# Side-chain requirements for an antibody Fv against a pentapeptide repeat protein

This site poses a problem of mixed chemistry. Its strands carry hydrophobic side chains among charged ones, and the adjoining loops are rich in both acidic and basic residues. A binder has to cover the nonpolar surface while accommodating charges of either sign close by. The target is a pentapeptide repeat-containing protein from a Chloroflexota bacterium, and the sequence may represent a single domain. All structures and binding changes described here are computed, and none has been measured experimentally.

Target sequence: MWAHMIATTMLKTIPSDQALKRLSVGKPINTMWVTGLLNLDPLTVSRWLCGEDMRGIYQPIVIRGCYLDALDLARRTFYDRVELVDCRIERARFERAYFYTSLLIEDCVFKGDFSGQQMQSEGPIVFHNTVFTGYVDFSGATLRDDVNFLDVCFYGGTNLLYEMRDHCPERLGREVILRGCRFRSADVPDGLDTVRLGITPFLQSDSGRPES

Starting Fv: VH: QVQLQQSDAELVKPGASVKISCKASGYDFKYHYLHWAKQKPEQGLEWIGYIFPLLDETKYNEKFKGKATLTADKSSSTAYMQLNSLTSEDSAVYFCKRRSRSHWGQGTTLTVSS VL: DIQMTQSPASLSVSVGETVTITCRASENILNQLAWYQQKQGKSPQLLVYAADRLEDGVPSRFSGSGSGTQYSLKINSLQSEDFGSYYCQHEVSPPLTFGGGTRLEIK

Modelled complex:
């Protein structure tokens, strides 16, 4: 699927502020190179709850077939769906993001790190047919509905399997669904039933690209 | 509030086919696995299979391959189970069930009578 | 396929008694086990997931325990509304088989 993505030099560019105008009226961004930081602050509605500004976004965030220099979802609350489909993303921040309805990441390549520290969800999350070349951090994440990782490759490493473990060391939390996922062997806790859990370990290359 | 509304009871003749529906509301239908189960009178529950509507992916208990076909219509948030070549052994209550939080439909009674 | 053997098949008990229902799996199911209650003519309702986690809204007199191949559901101080059928189900890998059920009758 991703293989049909037009090379970056063939995509028309759009500045992030113009891309935001489409999102502000509930329209998707399609088949563009979004240059600069896609900062969603202009879409936020200030609403204080328990001493915190939720920084809520009520429009759907739908981005398809795009190349993104930087996507910043951090510290915002998304009340409608968030969908990234067939995208190439250089940098992404998801830390402390709150997803009420759903998050879909499908046919994507993340070229830099995925910062998901303390992200939260009430609705389902789906990662499908997606490659992470940077480190994927789920420290402190609280994901309250099904979290699906389907045909996902964690080439840059991840703490996912340590963060999503049950207090029983052989298993993951009930909400975690894995199928066809590749993990670096160093990121797989001892004692997991990798065959039943759909985990395919691999060894880090000696090409001089260690995690640290 | 999550709800799964199943179609009405069916009375059919042997050899026929039937299509049972399960309409979802209160959640985003395409992002959740939906399971089906069979319960005969005075017997336990049998798992039939599931569908994941986002991907149109199905998995069947081998016992029900060829008997049951699971489909979903994302636009109407409705899942379907078609049962073919009905016999009296197919007389049962059939349930749909969402995996997350295990919400169940009310059940659909199928009676296969000659 | 993983077989689930549930016992007893039926029980007659009085309000206030403590009941224990067991499920044995034919292989390790990694605590991925759910318990359901089904009232006559109704659909099943989730009581316990992940072997020992109580679903929201379920009375604390219900509890689950076990590991490996051996699991139990316990009902302390049985109430009149607790009669009905109880089922276990593993959630490890398809087919997601159920136990044979336990019919709980109130004297």
């Amino acid at each position: 699927m991703w293989a049909h993505m037009i090379a970056t030099t063939m995509l028309k560019t759009i500045p992030s502020d113009q891309a935001l105008k489409r999102l502000s009226v509930g329209k998707p961004i399609n088949t563009m190179w979004v240059t600069g930081l896609l900062n969603l602050d202009p879409l936020t509605v200030s609403r204080w709850l328990c001493g915190e500004d939720m920084r809520g976004i009520y429009q759907p965030i739908v981005i398809r077939g795009c190349y993104l220099d930087a996507l910043d979802l951090a510290r915002r609350t998304f009340y409608d769906r968030v969908e990234l489909v067939d995208c190439r993303i250089e940098r992404a921040r998801f830390e402390r993001a709150y997803f009420y309805t759903s998050l879909l990441i499908e046919d994507c390549v993340f070229k830099g790190d995925f910062s998901g520290q303390q992200m939260q969800s009430e609705g389902p999350i789906v990662f499908h047919n997606t490659v992470f070349t940077g480190y994927v951090d789920f420290s402190g994440a609280t994901l309250r509905d099904d979290v699906n990782f389907l045909d996902v490759c964690f080439y840059g490493g991840t703490n996912l399997l340590y963060e999503m473990r049950d207090h029983c060391p052989e298993r993951l939390g009930r909400e975690v669904i894995l199928r066809g996922c590749r993990f670096r062997s160093a990121d797989v806790p001892d004692g997991l039933d990798t065959v039943r859990l759909g985990i395919t370990p691999f060894l880090q290359s000696d090409s001089g690209r260690p995690e640290s | 509030q999550v709800q799964l509304q199943q179609s009405d009871a069916e009375l059919v003749k042997p050899g026929a086919s039937v299509k049972i529906s399960c309409k979802a509301s209160g959640y985003d239908f395409k992002y959740h696995y939906l399971h089906w189960a069979k319960q005969k009178p005075e017997q336990g529950l049998e798992w039939i299979g599931y569908i994941f509507p986002l991907l149109d992916e199905t998995k069947y208990n081998e016992k029900f391959k060829g008997k049951a076909t699971l489909t979903a219509d994302k636009s109407s948030s409705t899942a379907y189970m078609q049962l073919n070549s009905l016999t009296s052994e197919d007389s049962a209550v059939y349930f749909c069930k969402r995996r997350s939080r295990s919400h169940w439909g009310q059940g659909t009674t199928l009676t296969v009578s000659s | 396929d993983i077989q689930m053997t549930q016992s007893p098949a039926s029980l007659s008990v009085s309000v206030g008694e403590t009941v224990t229902i067991t499920c044995r799996a034919s292989e390790n199911i990694l605590n991925q086990l759910a318990w359901y209650q089904q009232k006559q003519g109704k659909s099943p309702q989730l009581l316990v997931y992940a072997a020992d986690r109580l679903e929201d809204g379920v009375p604390s007199r219900f509890s689950g325990s076990g590991s490996g191949t051996q699991y139990s559901l316990k009902i302390n101080s049985l109430q009149s509304e607790d009669f009905g059928s109880y089922y276990c189900q593993h959630e490890v890998s398809p087919p997601l088989t159920f136990g044979g059920g336990t019919r709980l009758e109130i004297k």

Numbering runs sequentially along each chain and follows no antibody scheme. Binder residues are marked VH or VL, and residues without a chain label belong to the target. Each design is made from the baseline, the best design up to that point, and is compared with it.

## CDR-H1, CDR-H2 and the target strands

The first design carries VH L55I, changing a CDR-H2 leucine that lies against H128. The mutation is predicted to weaken binding sharply, and the baseline is retained. The complex cannot be modelled reliably, so no new contacts can be assigned. Because the two side chains are isomers, shape is the likely issue: isoleucine branches closer to the backbone and may fit poorly here.

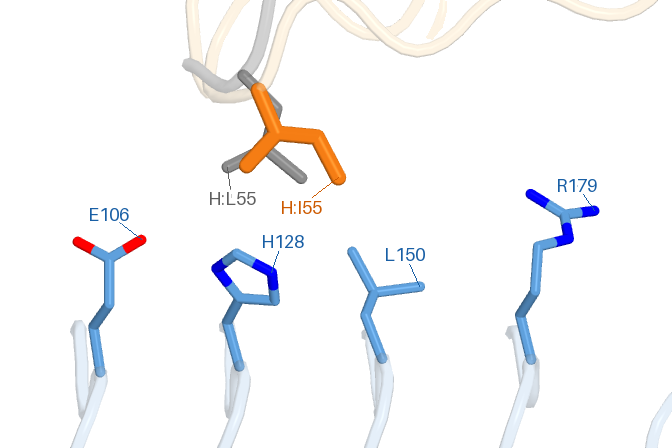
VH L55I near target E106, H128, L150 and R179, with the old side chain in gray, the new one in orange and target residues in blue. Here and below, any dashes link polar atoms that lie close in one sampled model; the description keeps to bonds found in a majority of the models.

VH Y33S replaces a CDR-H1 tyrosine that rests on I177. This design is predicted to weaken binding and is set aside. Its placement on the target is uncertain, but serine is presumably too small to cover the isoleucine as an aromatic ring does.

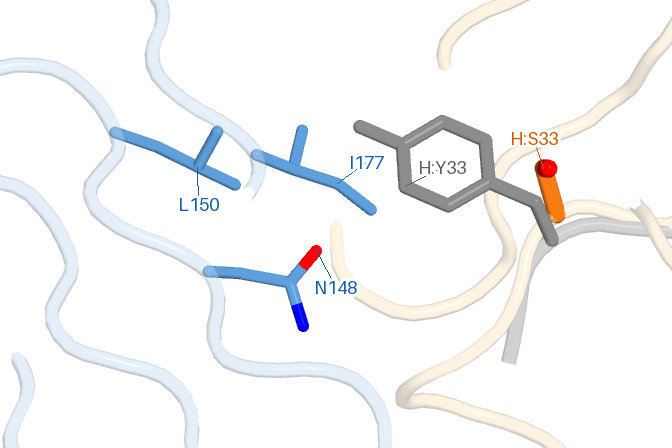
VH Y33S, overlaid on the baseline pose, with target N148, L150 and I177.

VH L55N/E57I alters both the leucine on H128 and a glutamate that forms a salt bridge with R179. The pair is predicted to weaken binding and is not kept. Again no dependable structure emerges. Loss of nonpolar packing, loss of the charge pair, or both could be responsible.

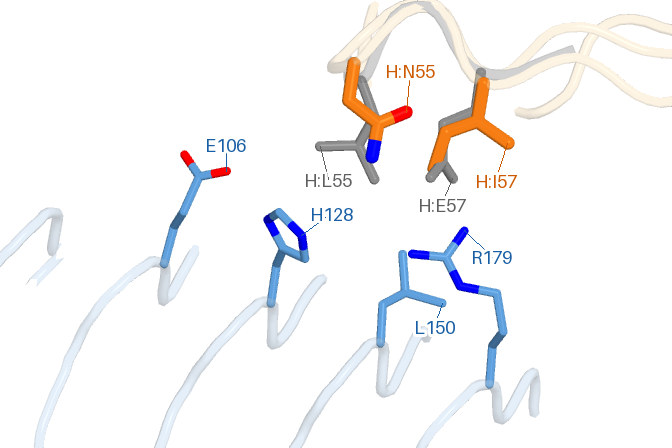
VH L55N/E57I, overlaid on the baseline pose, with target E106, H128, L150 and R179.

## Charged positions across the interface

In CDR-L2, VL R53I removes an arginine that pairs with D166 and hydrogen-bonds to H167, while also lying near the like-charged R171. The substitution is predicted to weaken binding, leaving the starting design as the baseline. The orientation of the mutant is unresolved. Isoleucine can make neither polar interaction, which probably costs more than any relief from repulsion.

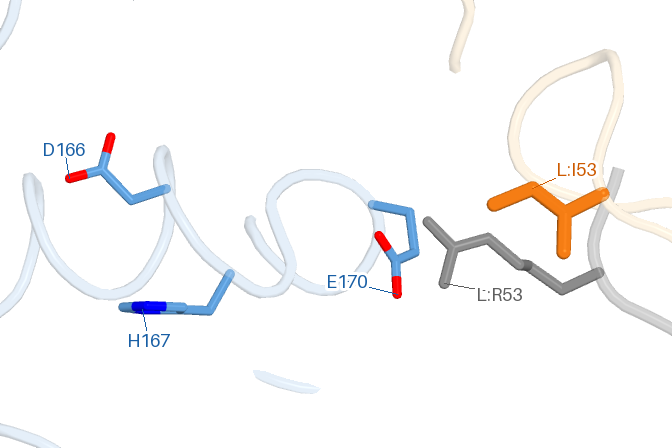
VL R53I with target D166, H167 and E170.

The next design combines VH K30R/R101F with VL E91S. Beforehand, VH K30 only grazes E83, VH R101 only grazes R174, and VL E91 forms a salt bridge with R174. Together the mutations are predicted to strengthen binding, and all three enter the baseline.

The new side chains touch little: VH R30 has no persistent partner, VH F101 brushes R174 and VL S91 brushes E175. The Fv shifts, however, so that VH H32 hydrogen-bonds to D146, VH R98 pairs with D145 and VH S100 hydrogen-bonds to E175. VH R99 gives up its hydrogen bonds to R174 and its contact with I177. The gain may come from this reseating against the acidic residues, but this design alone cannot apportion it among the mutations.

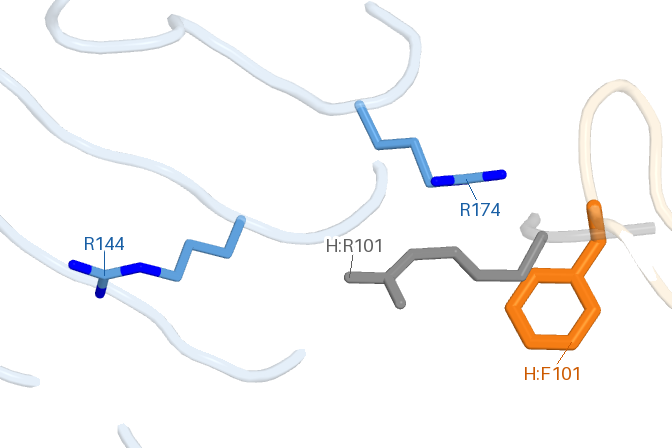
VH R101F with target R144 and R174.

VH E57N substitutes a neutral amide for the glutamate that lies along R179 and forms a salt bridge with it. It is predicted to weaken binding greatly and is discarded. No trustworthy arrangement of the complex is obtained. Asparagine and, earlier, isoleucine both lack the negative charge, which suggests that R179 needs an acidic partner.

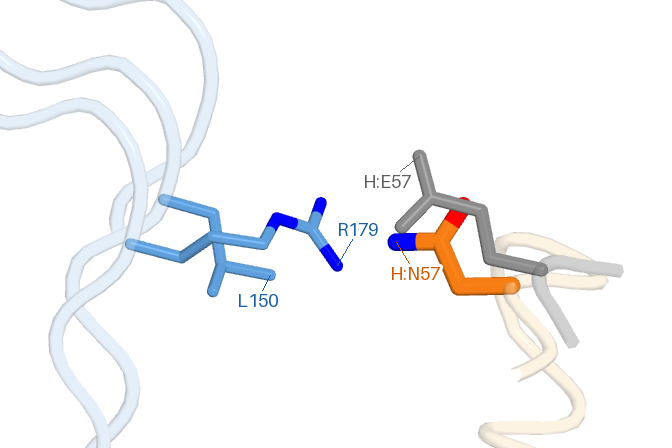
VH E57N, overlaid on the baseline pose, with target L150 and R179.

VH F101R restores the original arginine in CDR-H3, where phenylalanine makes only marginal contact with R174. The reversion is predicted to weaken binding substantially, so phenylalanine stays. Although the revertant has no well-defined binding mode, it isolates one member of the earlier triple mutation and shows that VH F101 matters in this background. Direct contacts do not explain the size of the effect. A positive charge near R174 may be unfavorable, or the ring may help shape the loop.

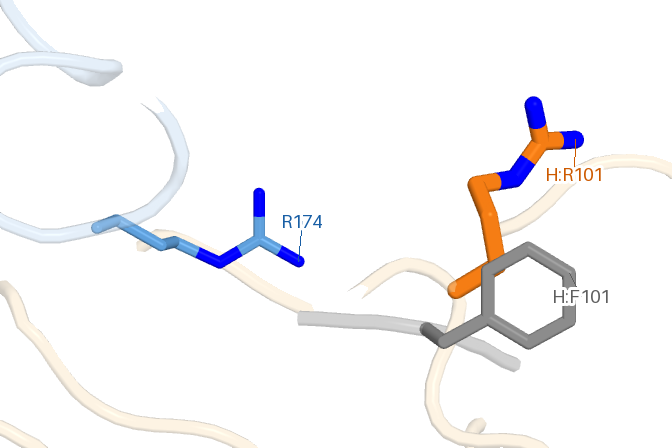
VH F101R with target R174.

## The first and third CDRs

VH Y31L changes a tyrosine that sits against S102, L104 and P124. It is predicted to strengthen binding and is carried forward. Leucine contacts L104, P124 and V126, an entirely nonpolar set that plausibly suits a compact aliphatic side chain. The Fv also moves: VH D28 hydrogen-bonds to S102, and VH R30 pairs with E83 while approaching the like-charged R81. On the light chain, VL L30 leaves L192, but the like-charge approaches of VL E27 to D193 and VL R53 to R171 disappear. Some of the benefit may therefore be indirect.

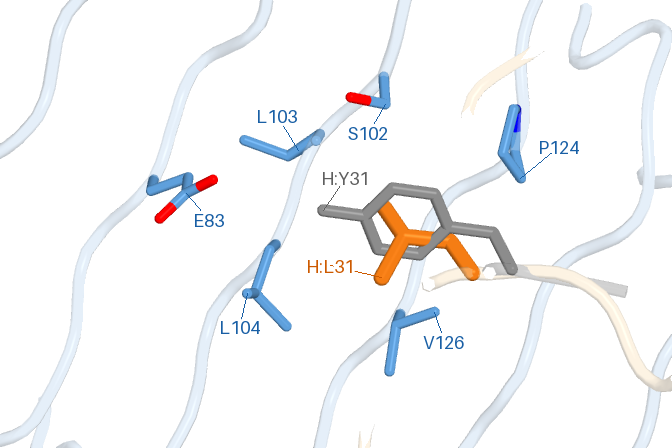
VH Y31L with target E83, S102, L104, P124 and V126.

VH S100Y enlarges a CDR-H3 residue that makes a backbone hydrogen bond with R174. This mutation is predicted to weaken binding severely, and serine is retained. The tyrosine lies against R174 without that bond. VL A50 gains a contact with E170, but VL E55 loses a salt bridge to R174, VH F52 leaves V126 and VL R53 leaves P169. The ring probably crowds a spot where the backbone needs to approach closely.

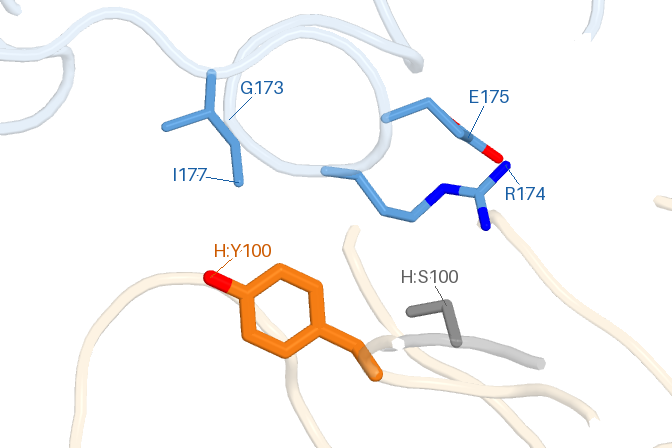
VH S100Y with target G173, R174, E175 and I177.

VL Q32Y replaces a CDR-L1 glutamine that has only slight contact with L197. The change is predicted to weaken binding and is dropped. Tyrosine skims M164, E175, V176 and L197 without settling on any of them. These contacts offer no clear explanation, although they suggest that the added bulk finds no pocket.

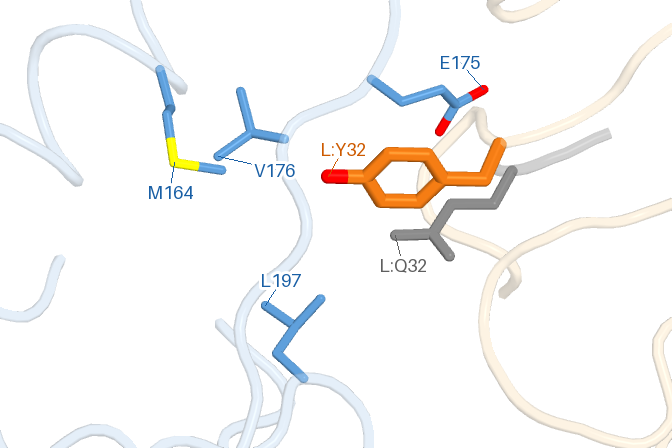
VL Q32Y with target M164, E175, V176 and L197.

VH R99S shortens an arginine that, in the current baseline, runs alongside E175 and forms a salt bridge with it. The mutation is predicted to strengthen binding, and this design becomes the baseline. Serine hydrogen-bonds to D146, and VL R53 gains a contact with E170. The improvement comes even though VH D28 loses its bond to S102 and nears E83, and VL E27 returns toward D193. A short polar side chain may let CDR-H3 fit more closely, outweighing a charge pair made by a long, flexible one.

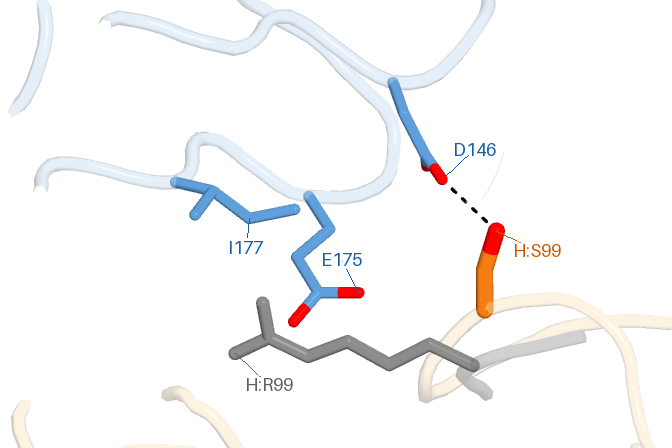
VH R99S with target D146, E175 and I177.

## Around R174 and the strand face

VL E55I takes away the CDR-L2 glutamate that forms a salt bridge with R174. It is predicted to weaken binding markedly, and the baseline stands. Isoleucine makes no lasting contact with the target, and new packing of VH F101 on R174 does not compensate. The same bridge is lost with VH S100Y, which supports the inference that R174 needs this counter-charge.

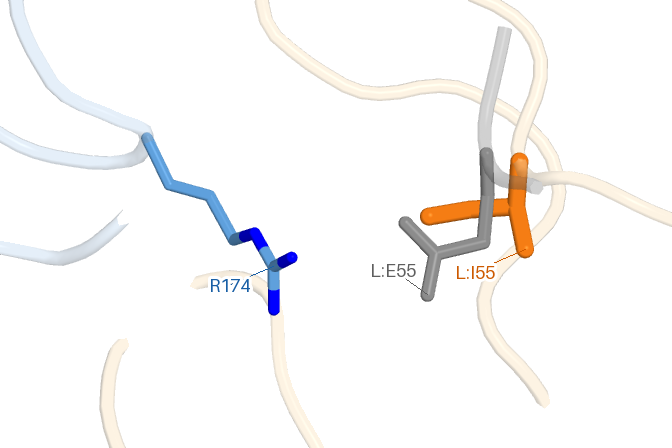
VL E55I with target R174.

Another design joins VH L54R/R98W with VL S91N. In the baseline, VH L54 rests on L104, VH R98 pairs with D145 and VL S91 lightly touches E175. The combination is predicted to weaken binding, and none of it is adopted. VH R54 keeps the L104 contact and adds a salt bridge to E106, while VL N91 hydrogen-bonds to E175. VH W98, in contrast, finds no stable partner, and the packing of VH F52 on L150 and VH E57 on R179 is lost. These losses may outweigh the new polar bonds, though no single mutation can be blamed.

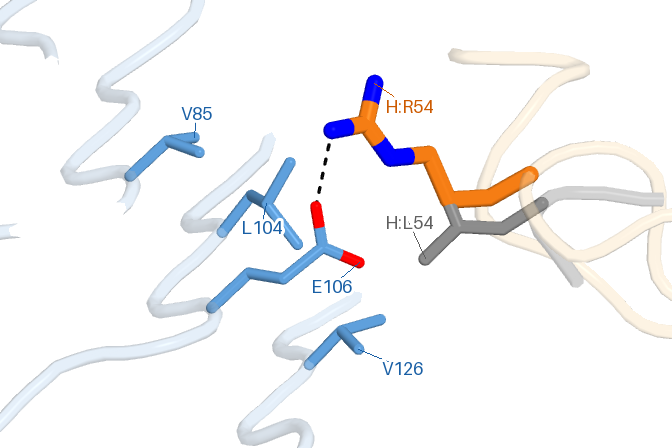
VH L54R with target V85, L104, E106 and V126.

VL Y49E mutates a framework tyrosine that lies against R174. It is predicted to weaken binding by a wide margin and is not retained. The glutamate stays in contact with R174 and even forms a salt bridge, while elsewhere VH Y33 reaches N148 and VL R53 leaves E170. The contacts alone do not account for so large a loss. Possibly R174, already paired with VL E55, gains more from an aromatic face than from a second carboxylate that is costly to strip of water.

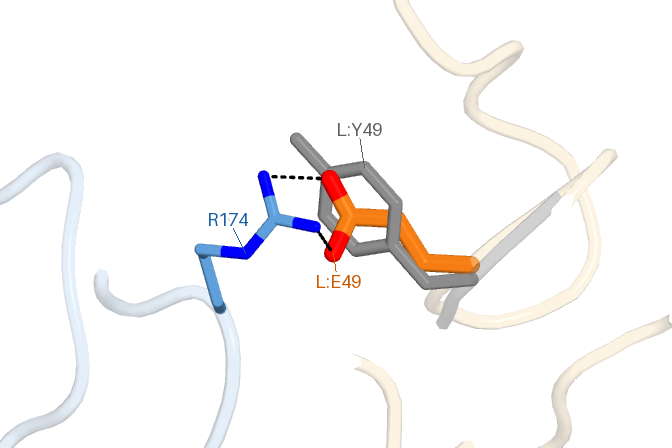
VL Y49E with target R174.

## The D145–D146 loop and its surroundings

VH H32Y is paired with VL L96H. The VH histidine contacts P124 and D146 and hydrogen-bonds to D145, whereas the VL leucine has no regular contact with the target. The design is predicted to strengthen binding, and both mutations join the baseline. VH Y32 preserves the histidine's interactions and adds packing on D145, while VL H96 just reaches E175 and I177. VL N31 now engages H167 and VL Q32 hydrogen-bonds to the V176 backbone, although VL A50 and VL R53 leave P169. Fuller coverage of the acidic loop and new light-chain hydrogen bonds could each contribute, and the two mutations are not separated.

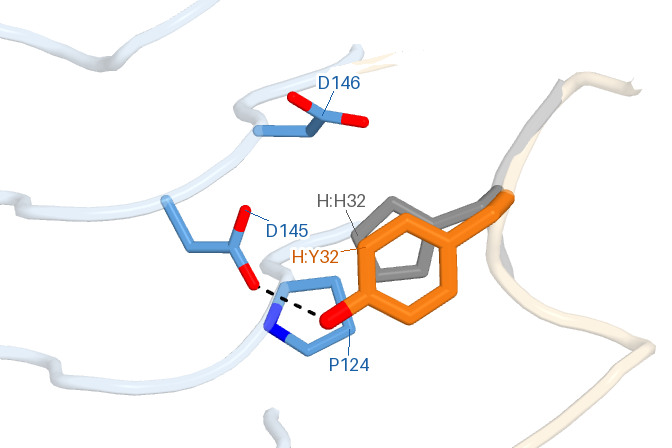
VH H32Y with target P124, D145 and D146.

VH Y32I/L54Y changes that tyrosine, with its contacts to P124, D145 and D146, along with the leucine on L104. Binding is predicted to remain about the same, so the baseline is kept. VH I32 still touches P124 and D146 but no longer D145. VH Y54 spreads across L104, E106, V126 and H128, hydrogen-bonding to E106 and H128. As the Fv shifts, VH R98 pairs with D145 and VH D28 binds S102, but VH F52 leaves V126 and L150, and VH L55 leaves H128. Gains and losses appear to cancel.

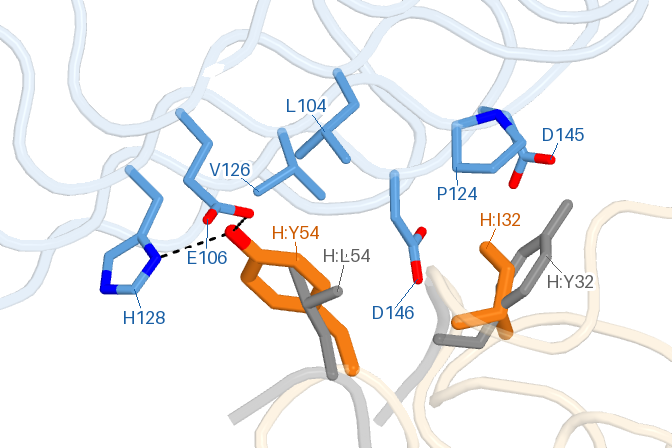
VH Y32I/L54Y with target L104, E106, P124, V126, H128, D145 and D146.

VH S99K is combined with VL D52Q/R53D. Before mutation, VH S99 hydrogen-bonds to D146, VL D52 hydrogen-bonds to H167, and VL R53 lies against R171 despite their shared charge. The design is predicted to weaken binding strongly and is set aside. The lysine only grazes D146 and E175, and neither new VL residue holds a contact. The Fv moves, VH S100 loses its backbone bonds to D146 and E175, and VH F101 comes away from E175. A long side chain at VH 99 may again hinder CDR-H3, but the CDR-L2 mutations could be equally responsible.

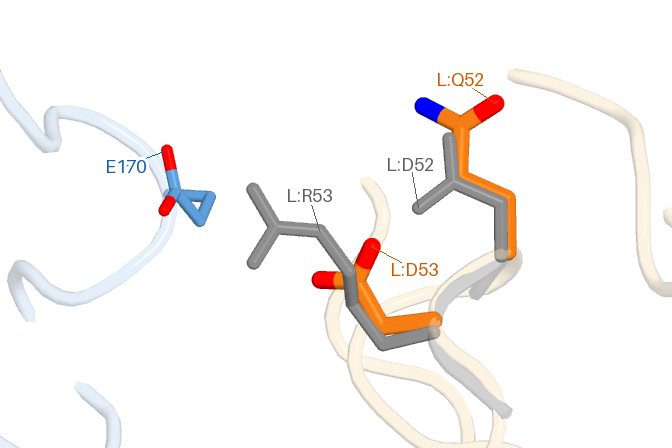
VL D52Q/R53D near target E170, with the baseline binder overlaid on the new pose.

## The assembled interface

The best design overall carries VH K30R/Y31L/H32Y/R99S/R101F and VL E91S/L96H. It is predicted to bind far more strongly than the starting Fv, and its interface is modelled with confidence.

Final Fv: VH: QVQLQQSDAELVKPGASVKISCKASGYDFRLYYLHWAKQKPEQGLEWIGYIFPLLDETKYNEKFKGKATLTADKSSSTAYMQLNSLTSEDSAVYFCKRSSFSHWGQGTTLTVSS VL: DIQMTQSPASLSVSVGETVTITCRASENILNQLAWYQQKQGKSPQLLVYAADRLEDGVPSRFSGSGSGTQYSLKINSLQSEDFGSYYCQHSVSPPHTFGGGTRLEIK

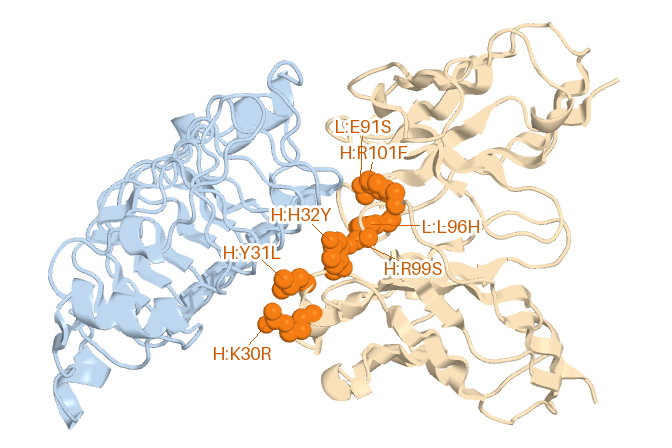
The final complex, with the target in pale blue, the binder in pale orange and side chains that differ from the start as orange spheres.

On the strand face, the predictions favor well-fitted hydrophobic side chains: VH L31 on P124 and V126, VH Y33 on I177, and VH L55 on H128, with VH F52 covering V126 and L150. For the target's arginines they favor glutamate at VH 57 opposite R179, and both glutamate at VL 55 and tyrosine at VL 49 for R174. Near D146 and E175, the preferred CDR-H3 has small serines at VH 99 and 100, followed by phenylalanine at VH 101. Tyrosine at VH 32 serves D145, although it is supported only in combination. VL N31 and VL D52 hydrogen-bond to H167, and arginine at VL 53 is favored over isoleucine.

The predictions argue against removing the acidic partners of R174 and R179, returning arginine to VH 101, adding bulk at VH 100 or VL 32, and placing isoleucine at VH 55. They also caution against judging a mutation by its salt bridges alone, since VL Y49E adds one and is predicted to weaken binding, whereas VH R99S removes one and is predicted to strengthen it.